User: The target is an HTH crp-type domain-containing protein from Betaproteobacteria.

Target sequence: MTDKLRTALVAMEEMALLPAPQRVARRLALMAEGYGQWTDAGRSRRVIALSQEELSLMLALSRQTINQILKDLQARGLLQVHRGEIEVCDLPALRAAGG

Starting antibody Fv, numbered sequentially along each chain: VH: QVQLTESGPGLVAPSQSLSITCTVSGFSLTNNQVHWVRQPPGKGLEWLVVIISDGDASYNSALKSRLSISKDNSKSQVFLKMNSLQTDDTAMYYCARWGAKAYWGQGTTLTVSS VL: DIELTQSPATLSVTPGDSVSLSCRASQSIDKYLHWYQQKSHESPRLLIKYASTLESGIPSRFSGSGSGTDFTLSINSVETEDFGMYFCQQMLTSRSTFGGGTKLEIK

Predicted complex (target, then binder):
């Protein structure tokens, strides 16, 4: 039920023709709430196991556009990009960037 | 414990260049961003530039032609350079790391005067 | 760039008074507004993040409200250590901007 609700909400918001930066932030915030959290060595990280190519395909945006948006979000301290994963550093901030 | 400390020349003549250093501890420059902000005496705060973990930067558009930023990850230092200084560049210069928490340095004063 | 307009420029009060400071944005910044306090010769101190979330270690007499374009910082029963400058900051984009500030001074 949570996955179906999340999918429907993301689709409805994207149908509102949001700018690409908002679409990326919104999608990553929703994924961080449902996936990507784990604890390792006693430390909690909110991490999405997602490649930039996968994100590019999900949102129908070029890799260049995805890369630039992710750089902007890192500059604001909202996330960090690692190999094969995106770590969410400030979920409330990321959620607000989506909207 | 997160700490940022600015150091710079204090006094420079007009038309000269500024070089100030932000030394950080308690976090890695390979995983974090650093911002520079200035504050003229008795005035508000003006954002200057950010450098992100891979070394890419975004600049205040009004100052972009005079600003450059770089860093040395192994020394935990970020370097701000500003060319063609004028008296209205006199200000307190801060470095900061923002995110879930906001950490600011104590600032370093730059006076541009003949 | 996103402009932040703070009002009033100066607010003169007696300790124990309750006050409200305004910050208005030139376009919607959703909840991406932070409030800072700055005392003479000190770095800015974060009070409120995301419009309404009190930062750890900040007294509960401080509160924030608003979203979109209109934001308010409230201080319930001002104490003597509260006098100083107050700035709002938007963080919607990587090009952050600050308001011009409100000076809170003793009457």
């Amino acid at each position: 039920m949570t996955d179906k609700l999340r999918t429907a909400l993301v689709a409805m918001e994207e149908m509102a023709l949001l700018p690409a930066p908002q679409r990326v932030a919104r999608r990553l915030a929703l994924m961080a709430e449902g996936y990507g959290q784990w604890t390792d060595a006693g430390r909690s990280r909110r991490v999405i196991a997602l490649s930039q190519e996968e994100l590019s395909l999900m949102l129908a945006l070029s890799r260049q556009t995805i890369n630039q948006i992710l750089k902007d979000l890192q500059a604001r301290g909202l996330l960090q990009v690692h190999r094969g994963e995106i770590e969410v550093c400030d979920l409330p901030a990321l959620r607000a960037a989506g909207g | 414990q997160v700490q940022l400390t600015e150091s710079g020349p204090g006094l420079v003549a007009p038309s000269q260049s500024l070089s100030i250093t932000c030394t950080v501890s308690g976090f890695s420059l390979t995983n974090n961003q650093v911002h520079w902000v200035r504050q003229p005496p008795g005035k508000g705060l003006e954002w200057l530039v950010v450098i992100i973990s891979d070394g890419d930067a975004s600049y205040n558009s009004a100052l972009k032609s005079r600003l450059s930023i770089s860093k040395d990850n192994s020394k935990s230092q970020v370097f701000l350079k500003m060319n063609s200084l004028q008296t209205d560049d006199t200000a307190m210069y801060y470095c900061a790391r923002w995110g879930a928490k906001a950490y600011w340095g104590q600032g370093t004063t730059l006076t541009v005067s003949s | 760039d996103i402009e932040l307009t703070q009002s009033p420029a100066t607010l003169s009060v007696t300790p124990g008074d309750s006050v409200s400071l305004s910050c208005r944005a030139s376009q919607s910044i959703d909840k991406y507004l932070h409030w800072y306090q700055q005392k003479s010769h000190e770095s800015p101190r974060l009070l409120i993040k995301y419009a309404s979330t009190l930062e750890s270690g900040i007294p509960s007499r401080f509160s924030g409200s608003g979203s979109g374009t209109d934001f308010t910082l409230s201080i319930n029963s001002v104490e003597t250590e509260d006098f100083g400058m107050y700035f709002c900051q938007q963080m919607l984009t990587s090009r952050s901007t600050f308001g011009g500030g409100t000076k809170l001074e003793i009457k």

Every structure and effect here is a computed prediction, with no lab measurement behind it.

In the first trial, would heavy-chain G99I be expected to raise or lower binding?

Model: Lower it, most likely. Heavy-chain Gly99, in CDR-H3, just brushes target Gly77 and Asp90, and with isoleucine the complex has no reliable pose. A branched side chain may not fit there.

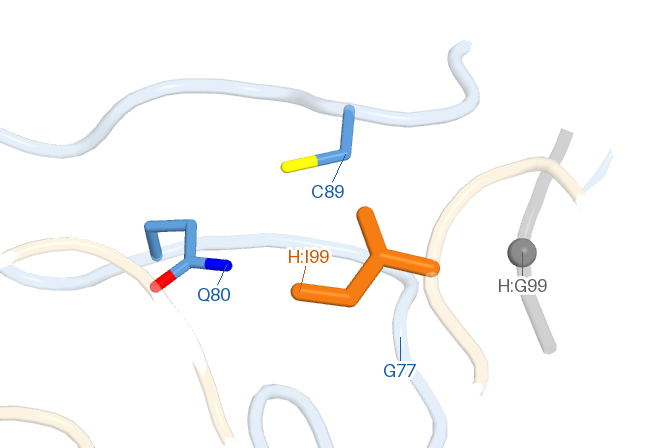
Heavy-chain G99I, with the old residue in gray, the new one in orange and target Gly77, Gln80 and Cys89 in blue. These views use one predicted model apiece and draw its polar contacts as dashes; the discussion ignores those that don't recur across predictions.

User: With light-chain L92M, is binding tightened or loosened?

Model: Loosened, by the look of the prediction. Leu92 in CDR-L3 hydrogen-bonds to target Arg76 through its backbone. Methionine could do the same, and the variant's placement is uncertain, so the contacts don't explain the loss.

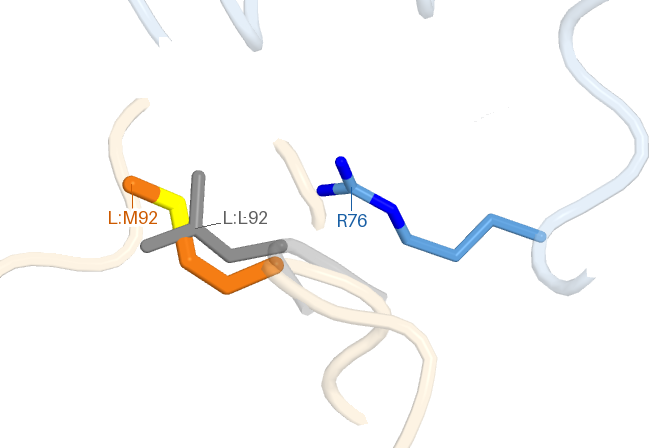
Light-chain L92M beside target Arg76.

User: Does heavy-chain V50T + light-chain L92M make a better binder?

Model: No, a worse one is predicted. Val50 in CDR-H2 rests against target Ala75, whose methyl group may suit polar threonine less well. But no clear pose emerges, and L92M is unfavorable alone, so threonine's share is unknown.

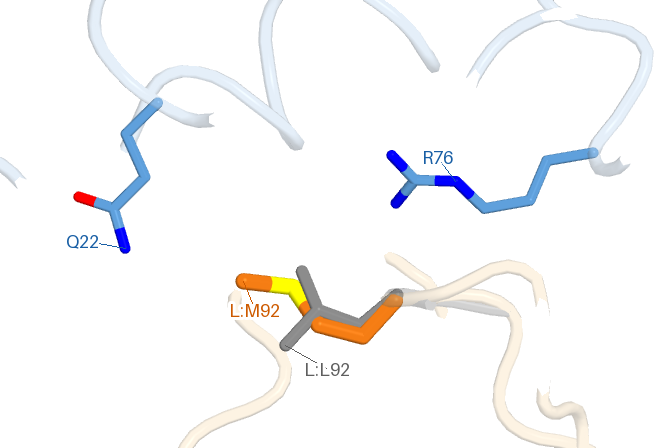
Light-chain L92M with target Gln22 and Arg76.

User: Judge heavy-chain N31E + light-chain Y50W: does binding drop?

Model: Yes, predicted binding drops. The backbone of Asn31 in CDR-H1 hydrogen-bonds to target Gln80, while Tyr50 in CDR-L2 hydrogen-bonds to target Asp90 and lies against it and Ala93. Tryptophan adds bulk and lacks the hydroxyl, but the variant has no settled pose, and neither mutation can be singled out.

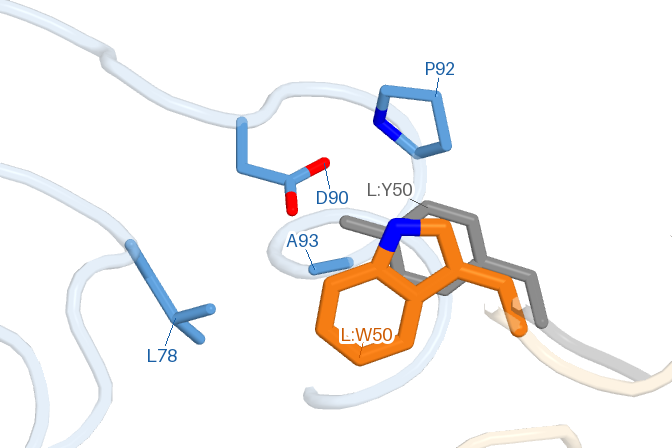
Light-chain Y50W among target Leu78, Asp90, Pro92 and Ala93.

User: If we swap in heavy-chain D54L, does the antibody hold on any differently?

Model: Yes, it is predicted to lose much of its hold. Asp54 in CDR-H2 only grazes target Lys71, yet the leucine variant cannot be placed with confidence. Negative charge near that lysine may matter even without close contact.

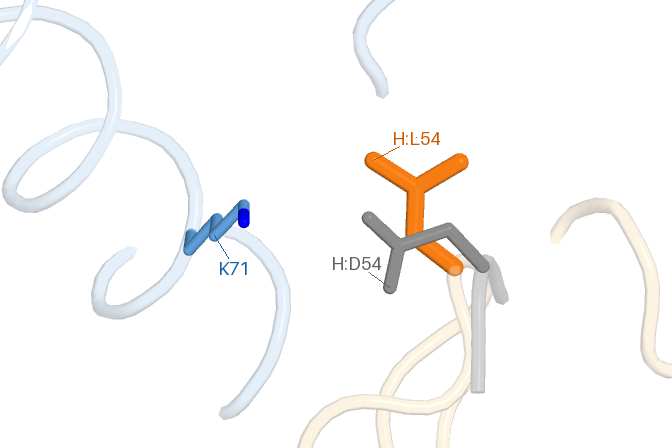
Heavy-chain D54L near target Lys71.

User: How would you describe the impact of heavy-chain G99H + light-chain D30H?

Model: Negative, according to the prediction. Histidine puts a ring where heavy-chain Gly99 skims target Gly77 and Asp90, while Asp30 in CDR-L1 has no consistent contact to lose. Crowding at position 99 would fit the isoleucine result, though the pose is uncertain and either mutation could contribute.

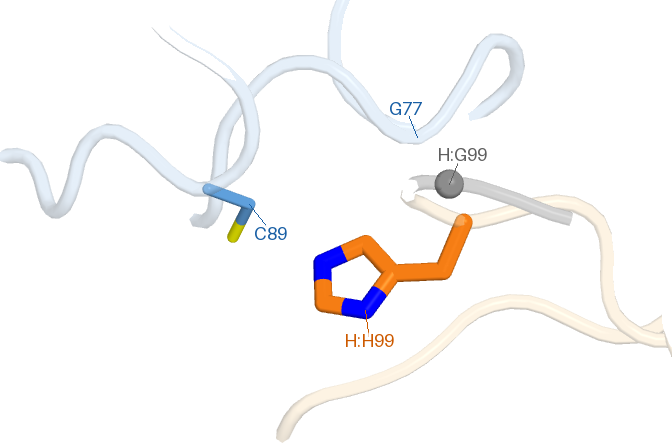
Heavy-chain G99H with target Gly77 and Cys89.

User: Would heavy-chain N31L + light-chain Y32F raise or lower binding?

Model: It is expected to lower it. Tyr32 in CDR-L1 covers target Ala93, Ala96 and Ala97 and hydrogen-bonds to the backbones of Ala93 and Ala97. Phenylalanine has no hydroxyl for such bonds. However, heavy-chain Asn31 beside target Gln80 changes too, and no dependable pose separates the effects.

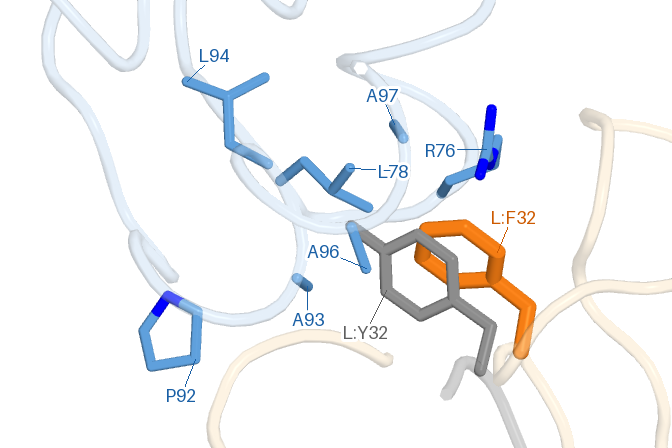
Light-chain Y32F with target residues including Ala93, Ala96 and Ala97.

User: With heavy-chain S53G, is binding tightened or loosened?

Model: Tightened, as modelled, so this replaces the starting design as the baseline. Ser53 in CDR-H2 lightly touches target Gln74 and Gln80, and glycine brushes only Gln80. The backbone hydrogen bonds from heavy-chain Asn31 to target Gln80 and from light-chain Leu92 to target Arg76 disappear, so contacts don't explain the gain. Glycine may let the loop adopt a more comfortable shape.

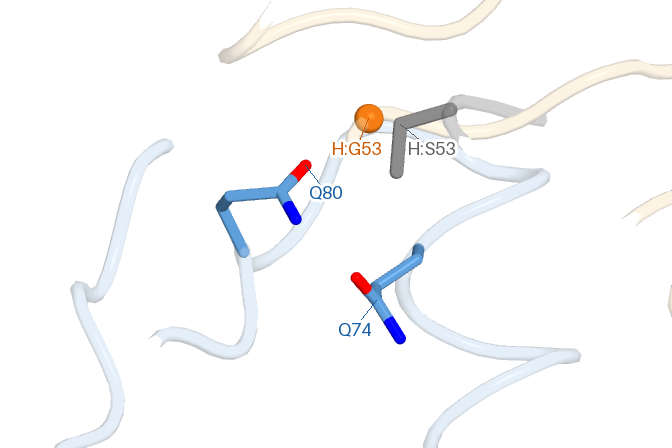
Heavy-chain S53G near target Gln74 and Gln80.

User: On this baseline, does heavy-chain G99I make a better binder?

Model: No, again a worse one in the prediction. The glycine sits just within reach of target Arg76, Gly77 and Asp90, and isoleucine leaves the pose unresolved. S53G apparently makes no room for it.

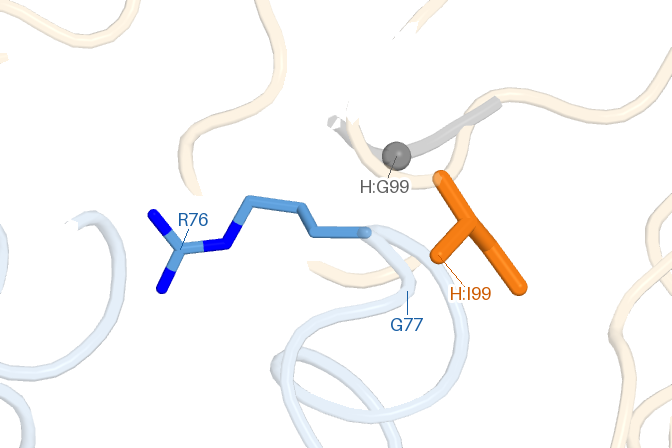
Heavy-chain G99I beside target Arg76 and Gly77.

User: Judge light-chain K49R + Y50L: does binding drop?

Model: No, predicted binding climbs, and both mutations join the baseline. Framework Lys49 has no stable target contact, whereas arginine forms a salt bridge with target Asp90. Light-chain Tyr50 leans on target Ala93, and leucine reaches Pro92 as well.

Elsewhere, light-chain Tyr32 regains its hydrogen bond and packing with target Ala93, and heavy-chain Asn31 settles against target Gln80. Heavy-chain His35 stops packing against target Ala75, and heavy-chain Ala57 and Ser58 lose hydrogen bonds to target Lys71. The charge pair plausibly helps, but this trial cannot divide the credit.

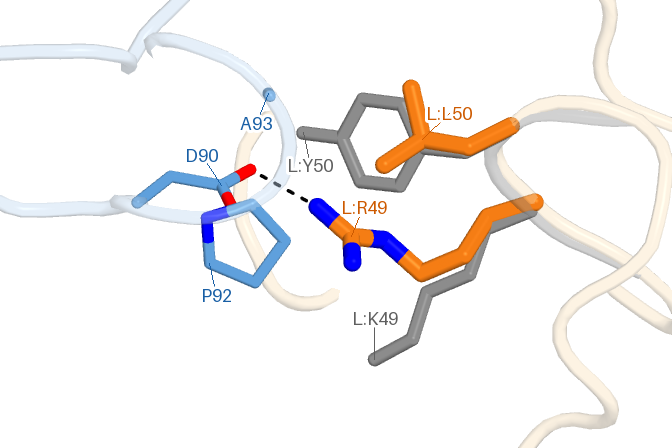
Light-chain K49R + Y50L with target Asp90, Pro92 and Ala93.

User: If we swap in light-chain R49W, does the hold change?

Model: Yes, the modelled hold weakens sharply. Tryptophan cannot replace arginine's salt bridge to target Asp90, and no trustworthy pose remains. Lost charge and added bulk could both be responsible.

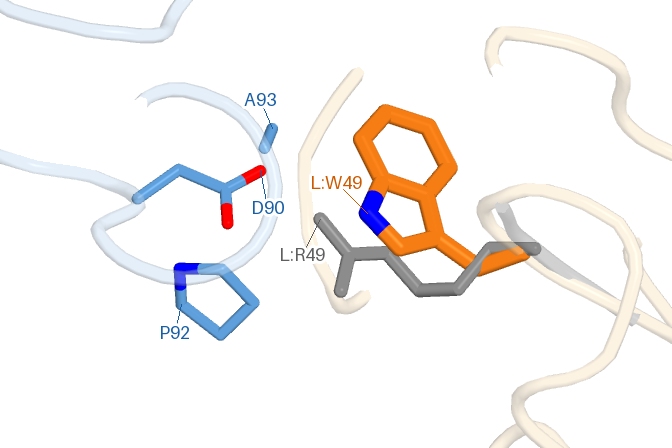
Light-chain R49W near target Asp90, Pro92 and Ala93.

User: What is the impact of heavy-chain G99L?

Model: Strongly negative, by prediction. Where glycine hardly meets the target, leucine presses against its Gly77 and Gln80. Heavy-chain Asn31 trades packing for a backbone hydrogen bond at target Gln80 and gains contacts with His82. But heavy-chain Ala100 loses its backbone hydrogen bond and packing with target Asp90, suggesting that leucine pushes CDR-H3 off a more valuable contact.

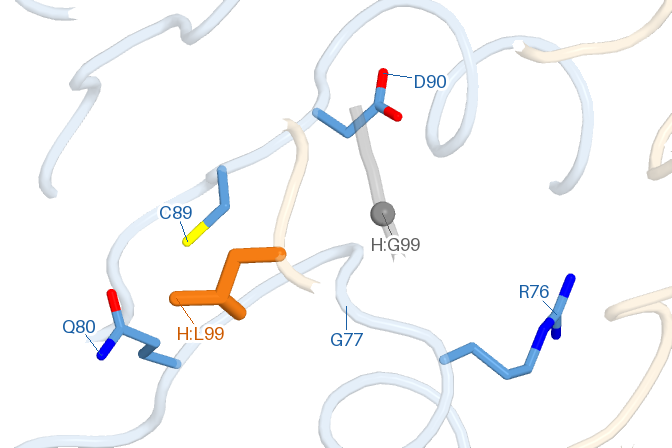
Heavy-chain G99L among target Arg76, Gly77, Gln80, Cys89 and Asp90.

User: Relative to the baseline, would light-chain R49K be expected to raise or lower binding?

Model: Lower it, most likely. Lysine keeps the salt bridge to target Asp90, and heavy-chain Asn31 adds packing against target His82. With light-chain Leu50 retained, this trial indicates that arginine itself contributes, perhaps because its broad guanidinium group pairs better with a carboxylate.

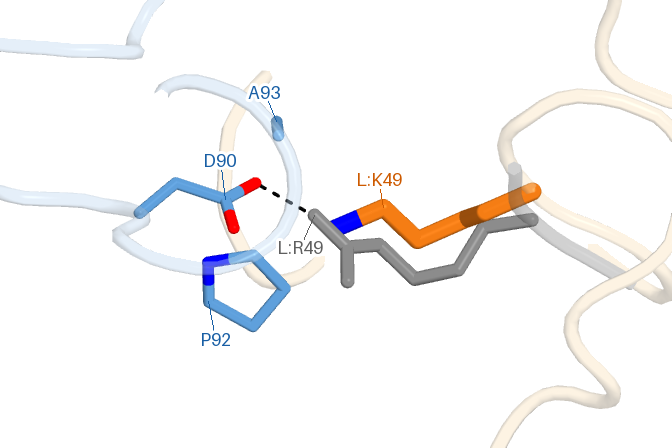
Light-chain R49K with target Asp90, Pro92 and Ala93.

User: With heavy-chain G99Y, is binding tightened or loosened?

Model: Greatly loosened, in the model. A large ring replaces the glycine beside target Arg76, Gly77 and Asp90, and the antibody finds no convincing placement. As with isoleucine and leucine, space is the likely problem.

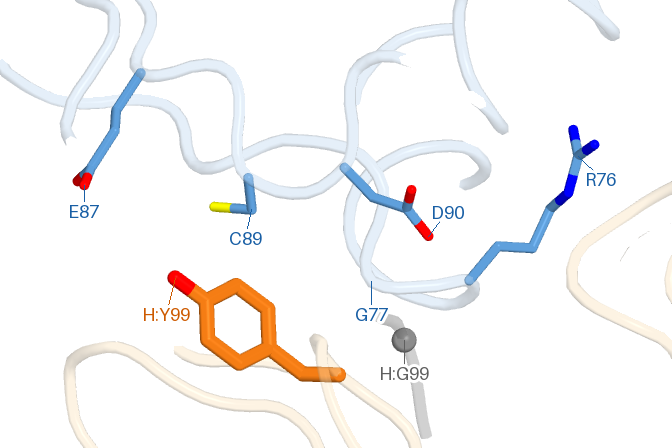
Heavy-chain G99Y among target Arg76, Gly77, Glu87, Cys89 and Asp90.

User: Does heavy-chain D56P make a better binder?

Model: No, a far worse one is predicted. Asp56 in CDR-H2 lies against target Lys71 and forms a salt bridge with it. Proline removes the charge and constrains the backbone. Either could matter, and the variant's pose is too uncertain to say which.

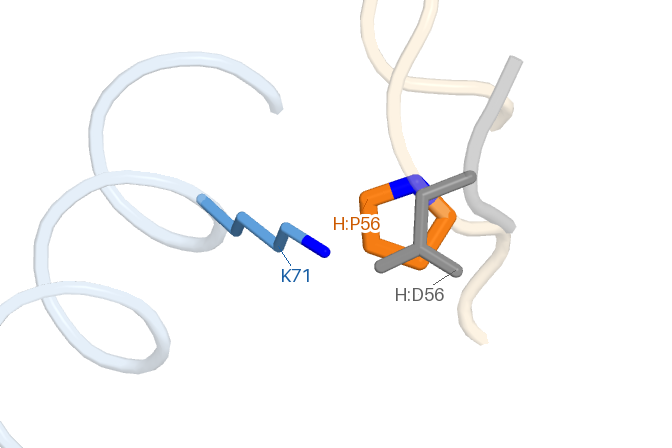
Heavy-chain D56P beside target Lys71.

User: Judge light-chain Y32W: does binding drop?

Model: No, computed binding climbs, making this the baseline. Tryptophan gives up tyrosine's hydrogen bonds to the target backbone but still covers target Ala93, Ala96 and Ala97, and extends to Arg76 and Leu78. Light-chain Leu50 loses touch with target Pro92. Wider coverage of this largely nonpolar patch seems to outweigh the losses.

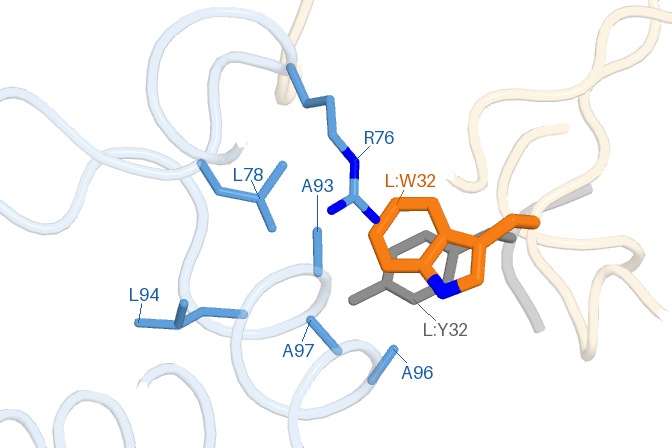
Light-chain Y32W with target Arg76, Leu78, Ala93, Leu94, Ala96 and Ala97.

User: If we swap in heavy-chain N31D, does the antibody hold on any differently?

Model: Not really; predicted binding is about the same, and the baseline keeps asparagine. Both residues rest against target Gln80, so their similar shape may matter more than charge.

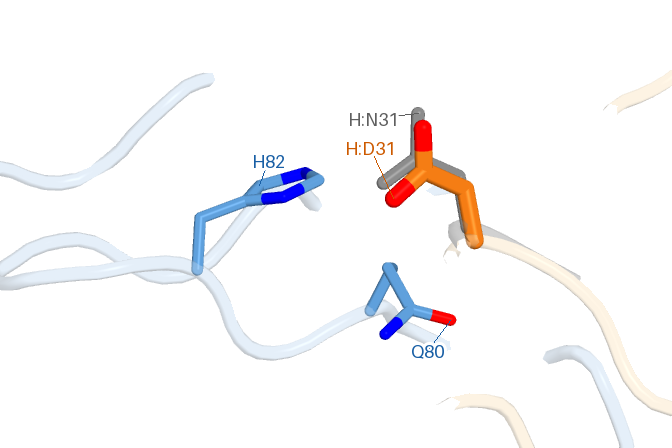
Heavy-chain N31D near target Gln80 and His82.

User: Which design is best overall?

Model: The one carrying heavy-chain S53G and light-chain Y32W + K49R + Y50L. It has a confidently modelled interface and is predicted to bind far better than the start.

Its sequence: VH: QVQLTESGPGLVAPSQSLSITCTVSGFSLTNNQVHWVRQPPGKGLEWLVVIIGDGDASYNSALKSRLSISKDNSKSQVFLKMNSLQTDDTAMYYCARWGAKAYWGQGTTLTVSS VL: DIELTQSPATLSVTPGDSVSLSCRASQSIDKWLHWYQQKSHESPRLLIRLASTLESGIPSRFSGSGSGTDFTLSINSVETEDFGMYFCQQMLTSRSTFGGGTKLEIK

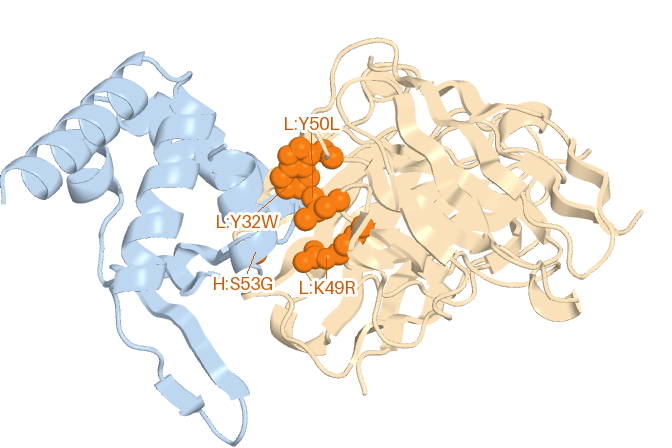
The whole final complex, with the target pale blue, the antibody pale orange and side chains that differ from the start as orange spheres.

User: What does this target want from a binder?

Model: The predictions favor two charge pairs: heavy-chain Asp56 with target Lys71, and light-chain Arg49, in preference to lysine, with target Asp90. They also favor a broad aromatic, light-chain Trp32, across target Arg76, Leu78 and the helical alanines 93, 96 and 97, with light-chain Leu50 alongside.

In the favored model, heavy-chain Gln33, His35, Val50 and Ile52 surround target Ala75. Backbone hydrogen bonds link light-chain Met91 and Leu92 to target Arg76, light-chain Ser94 to target Asp72, and heavy-chain Ala100 to target Asp90.

Glycine is preferred at heavy-chain 53 and 99, while heavy-chain 31 accepts asparagine or aspartate. The predictions argue against bulk at heavy-chain 99, leucine or proline in place of heavy-chain Asp54 or Asp56 respectively, tryptophan at light-chain 49 and methionine at light-chain 92.